The target is a protein phosphatase from Rhodospirillales.

Target sequence: MALPQDPASLNAAAAWQPDLILTLMTVDEIAAKGVTNAVTDVAKLVTDWRHAPIIDYGVPGPAFEAAWPALSTDLHQLIDDGKRVLIHCHGGIGRSGLISARLLVDRGLSPAAAVAAVRSVRPGAIETAEQEHSLTAYAAQK

Starting minibinder sequence: SEEEEEEEERKERAIKSLEELAEELKKGDEKSKEFAKAIEAFIEKVKEMKPEEKKEAIEGLAEKAAKLPDEEEGKKFFFLNIMIMLL

Each effect reported here rests on a model's assessment of a predicted interface, so structures and outcomes alike are computed, not measured.

The first variant carries F79V and ranks worse than the starting design. F79, in the binder's fourth helix, rests against target V121, whereas the shorter valine makes no lasting contact with the target. Binder N81 also loses its packing against target W16. Valine may be too small to fill the space around this position, and the starting design remains the current lead.

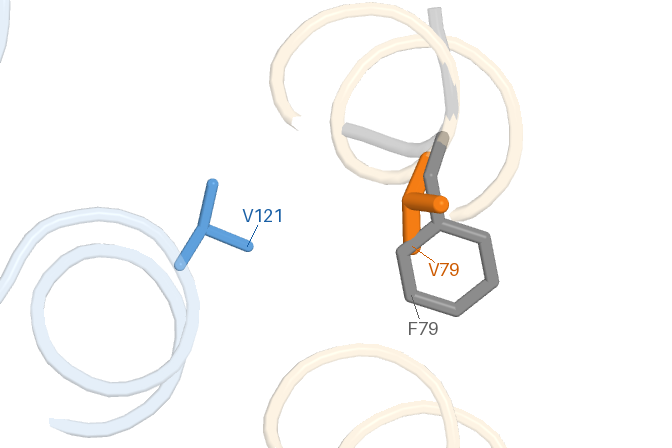
F79V beside target V121, with the old side chain in gray, the new one in orange and the target in blue. In every panel, a dashed line is a polar contact in that particular model; the discussion ignores those that don't recur across predictions.

With E73D, in the same helix, the ranking is essentially unchanged. The glutamate lies against target M1 and forms a salt bridge with target R122. Aspartate, one methylene shorter, keeps the salt bridge but loses M1. Binder K76 comes close to the like-charged R122, and binder N81 again parts from target W16, so that loss need not be costly by itself. Either acid seems able to serve R122, and the change is not kept.

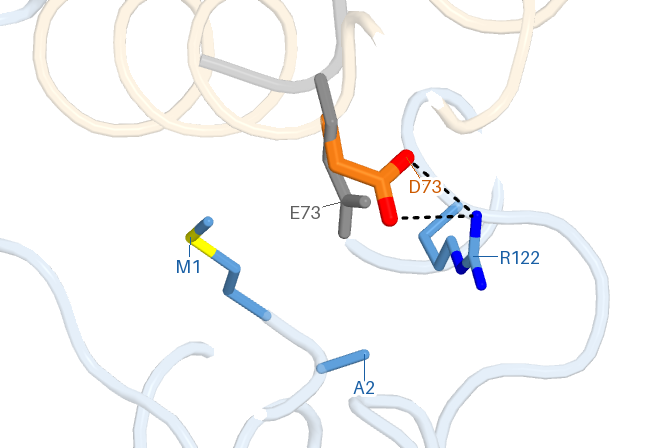
E73D with target M1, A2 and R122.

F77Y scores level with the current lead. The phenylalanine, also in the fourth helix, sits on a hydrophobic patch formed by target W16 and the strand residues V85, L86 and I87. Tyrosine leaves this patch, lying against target M1 and hydrogen bonding to the backbone of target M1 and G92. The new polar contacts plausibly offset the lost packing, and F77 stays.

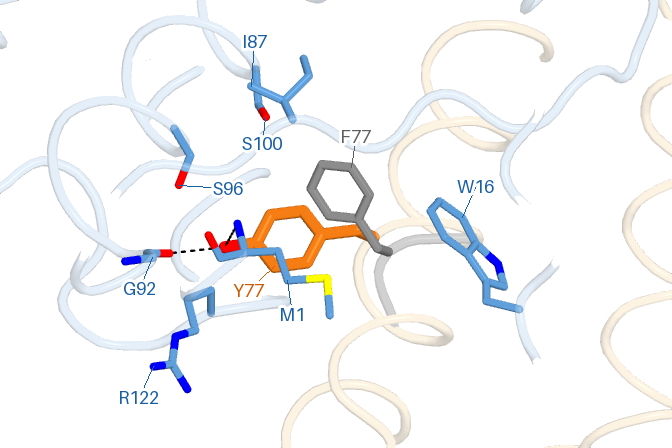
F77Y among target residues including M1, W16, I87 and G92.

Combining A66L with F77Y gives a variant that is less likely to bind, by the model. In the binder's third helix, A66 touches target V121 and P123; leucine retains P123 but exchanges V121 for S120. The tyrosine now lies against target L86 and I87 and hydrogen bonds to the I87 backbone, without the phenylalanine's contacts to W16 and V85. Because F77Y alone is neutral, suspicion falls on the leucine or on the pairing, and neither change is carried forward.

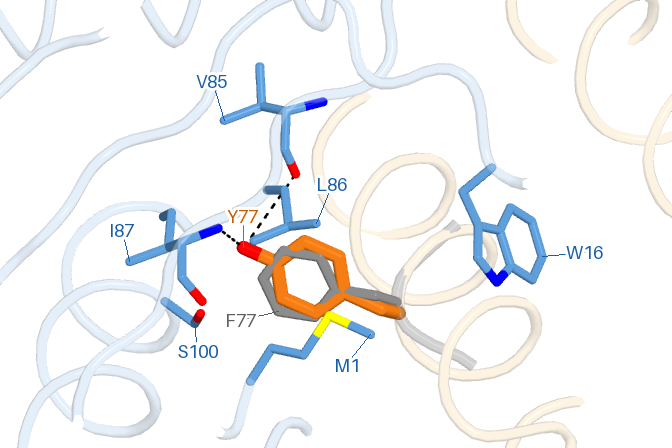
F77Y, in the variant that also carries A66L, near target W16, V85, L86 and I87.

The pair F78L and N81V ranks far worse. In the current lead, these fourth-helix residues both lean on target W16, while F78 also touches target R84 and N81 hydrogen bonds to the backbone of target V85. The model cannot place the variant on the target with confidence, so there are no new contacts to interpret. Leucine lacks the flat aromatic face and valine cannot form a side-chain hydrogen bond, and either loss could be responsible. Both changes are discarded.

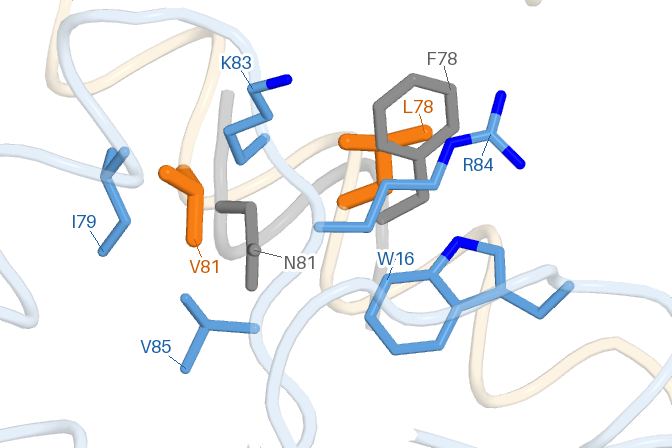
N81V and F78L, laid onto the earlier design's pose, near target W16, R84 and V85.

E63D makes no appreciable difference to the ranking. This third-helix residue only grazes target S120, whether it is glutamate or aspartate. Shortening a peripheral side chain while keeping its charge would be expected to matter little, and E63 is retained.

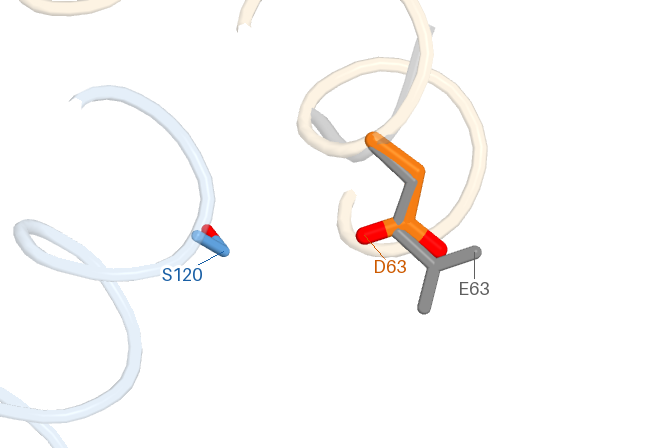
E63D beside target S120.

F77M is more likely to bind, by the model, than the current lead. Methionine keeps the phenylalanine's contacts with target W16, L86 and I87, gives up V85 and reaches target M1. Binder N81 loses its packing on target W16. A flexible, nonpolar chain may follow this uneven surface better than a rigid ring, reaching M1 without abandoning the hydrophobic patch. This variant becomes the current lead.

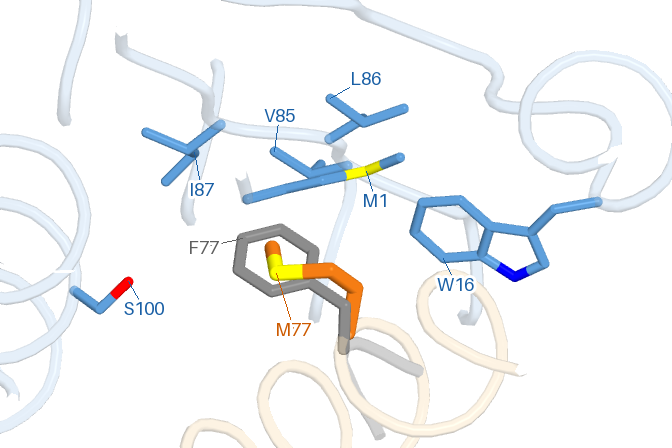
F77M among target residues including M1, W16, L86 and I87.

Adding G74M produces a variant that scores above the current lead. Glycine, about one helical turn from binder M77, hardly reaches target W16, but methionine nestles against target M1, A12, A13, W16 and L86. Elsewhere, binder E73 gains a hydrogen bond to the backbone of target A2, binder K76 meets target V121, and binder N81 returns to target W16, although binder E24 loses a salt bridge with target R84. The likely benefit is that a nonpolar side chain fills a space that glycine leaves empty; methionine also generally favors a helix more than glycine does. The current lead now carries both M74 and M77.

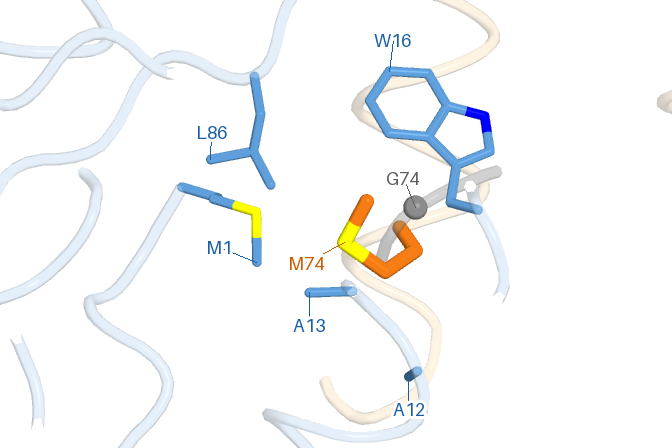
G74M with target M1, A12, A13, W16 and L86.

K54R leaves the ranking where it is. Neither lysine nor arginine at this third-helix position engages the target consistently, and the positive charge is conserved, so the interface has little reason to respond. The change is set aside.

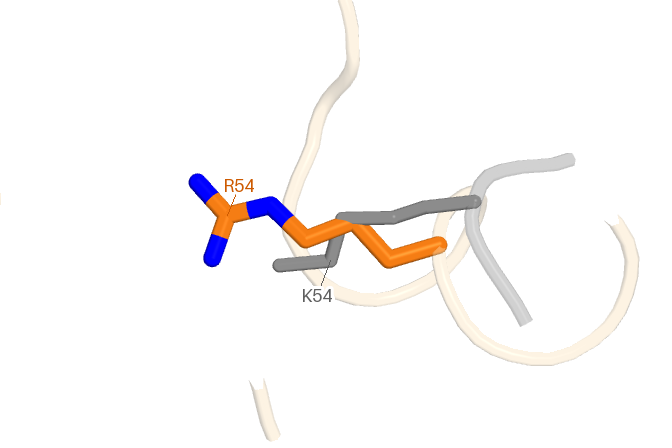
K54R, with no target residue near enough to be drawn.

A variant with E30H and I58V scores on a par with the current lead. The positions lie in the binder's second and third helices, respectively, and neither holds a contact with the target before or after the change. Binder M77 loses its contact with target I87 at no evident cost. Neither change is adopted.

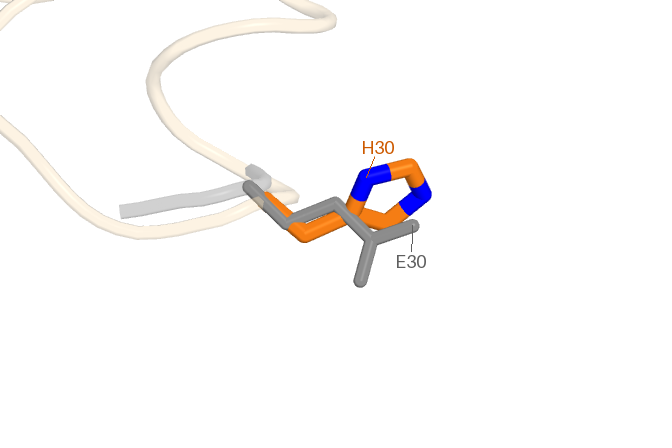
E30H, with no target residue in drawing range.

For D70E, the predicted likelihood of binding is much the same. The residue lies in the loop leading into the binder's fourth helix, and the extra methylene does not bring the acid into stable contact with the target. The current lead keeps D70.

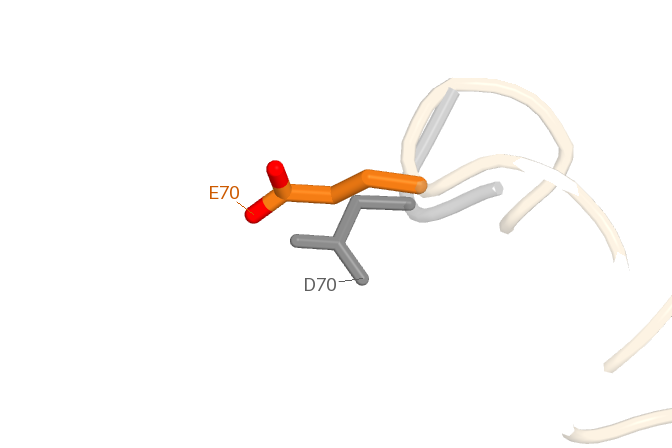
D70E, shown without target residues because none lies close enough.

Together, K76E and M85I score far below the current lead. Both sit in the fourth helix, where K76 lies against target V121, and M85 against target I79 and G82. No reliable binding arrangement is predicted for the variant. Reversing the charge at 76 could disturb the local electrostatics, while the β-branched isoleucine may fit poorly where the slender methionine lies. The two effects cannot be separated, and both changes are dropped.

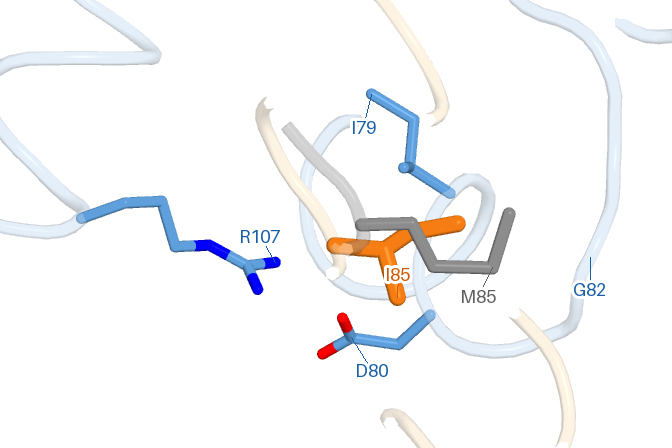
M85I near target I79, D80, G82 and R107.

A38V with A66H ranks better. Position 38, in the binder's second helix, has no persistent target contact as either alanine or valine. At 66, the alanine's packing on target V121 and P123 gives way to hydrogen bonds between the histidine's backbone and target S120, including one to the serine's own backbone. Along the same binder helix, K55 gains a hydrogen bond to the backbone of target G108, E59 meets target L109, and A62 shifts its packing from target S120 to A117. Binder L80 loses contact with target S100.

These shifts suggest that the third helix settles more closely along the target. Histidine is the more obvious cause, but its new bonds do not involve its ring, and V38 could act through the binder's own fold. The credit therefore belongs to the pair, and both changes pass into the current lead.

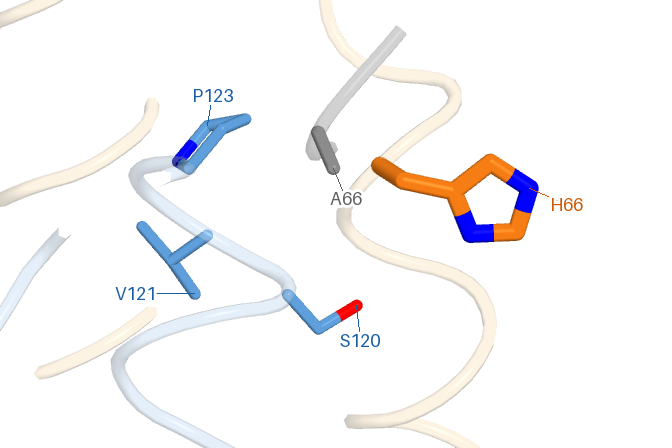
A66H with target S120, V121 and P123.

F78H ranks alongside the current lead. The phenylalanine contacts target W16 and R84; histidine loses R84 but stays against W16 and adds a hydrogen bond to it. A smaller, polar ring thus seems an adequate partner for the tryptophan, although this does not establish that leucine is at fault in the F78L and N81V variant. F78 is kept.

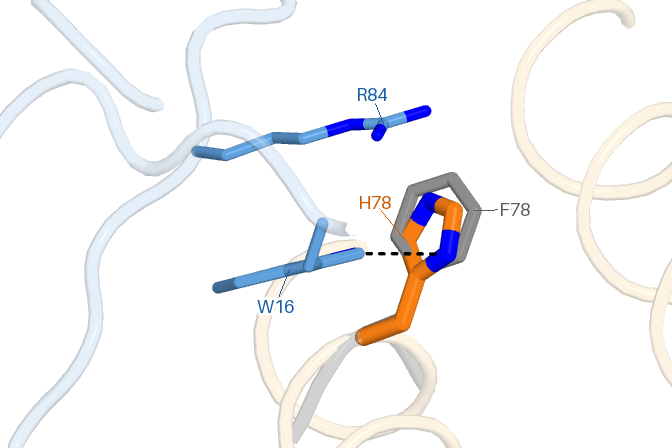
F78H beside target W16 and R84.

Making M74L and L80V together neither raises nor lowers the ranking noticeably. Leucine at 74 preserves the contacts with target M1, A12, A13 and W16, losing only L86, and valine at 80 touches target V121 just as leucine does. Both fourth-helix sites appear to tolerate some variation in nonpolar shape. The current lead is unchanged.

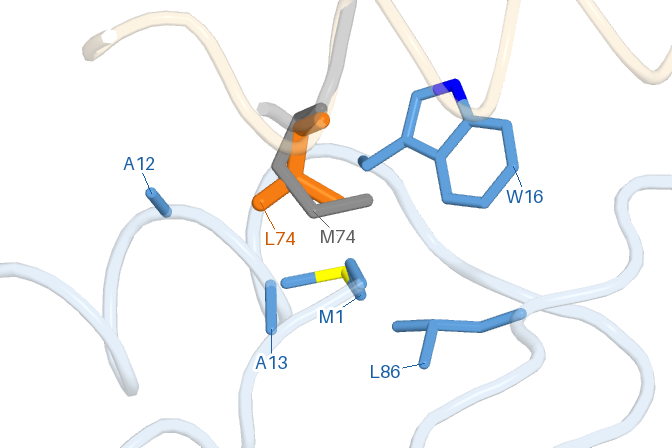
M74L with target M1, A12, A13, W16 and L86.

F79I scores about the same as the current lead. Isoleucine only brushes target V121, on which the phenylalanine rests. Binder M83 gains contact with target L104, while binder E59 loses target L109, and binder A62 and E63 lose their backbone hydrogen bonds to target S120. Close packing on V121 from this position is apparently dispensable here. The contacts do not settle why valine fares worse earlier, since both the side-chain size and the surrounding design differ. The change is not taken up.

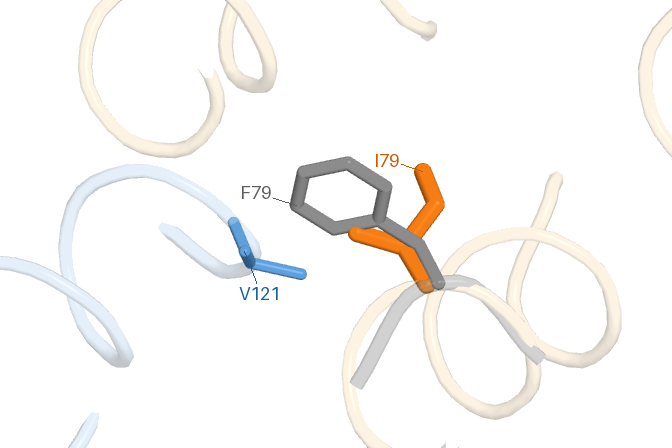
F79I beside target V121.

The best design overall carries A38V, A66H, G74M and F77M. It ranks far better than the starting design, and its interface is predicted with confidence.

Final sequence: SEEEEEEEERKERAIKSLEELAEELKKGDEKSKEFAKVIEAFIEKVKEMKPEEKKEAIEGLAEKAHKLPDEEEMKKMFFLNIMIMLL

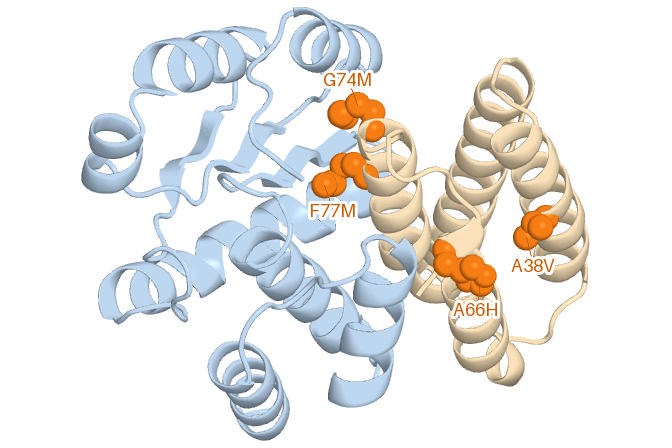
The final complex, with the target in pale blue, the binder in pale orange and the side chains that differ from the start as orange spheres.

The predictions favor a binder whose fourth helix covers the hydrophobic surface around target M1, A12, A13, W16, L86 and I87. Binder position 74 does best with a sizable nonpolar side chain, methionine or leucine, and position 77 with methionine in preference to phenylalanine or tyrosine. A ring at 78, phenylalanine or histidine, suits target W16, and an acid at 73 pairs with target R122. Binder N81 bonds to the backbone of target V85, while binder I84 and M85 provide nonpolar packing around target I79. The third helix adds contacts from target G108 to S120, with binder H66 and V38 favored as a pair.

Binder R10, R13 and E20 meet target D80, D81 and R84, respectively, in the final model, although these positions are never varied. The changes tried at binder positions 30, 54, 58, 63 and 70 offer no predicted gain. The predictions argue against glycine at 74, valine at 79 and A66L combined with F77Y, and most strongly against F78L with N81V and K76E with M85I.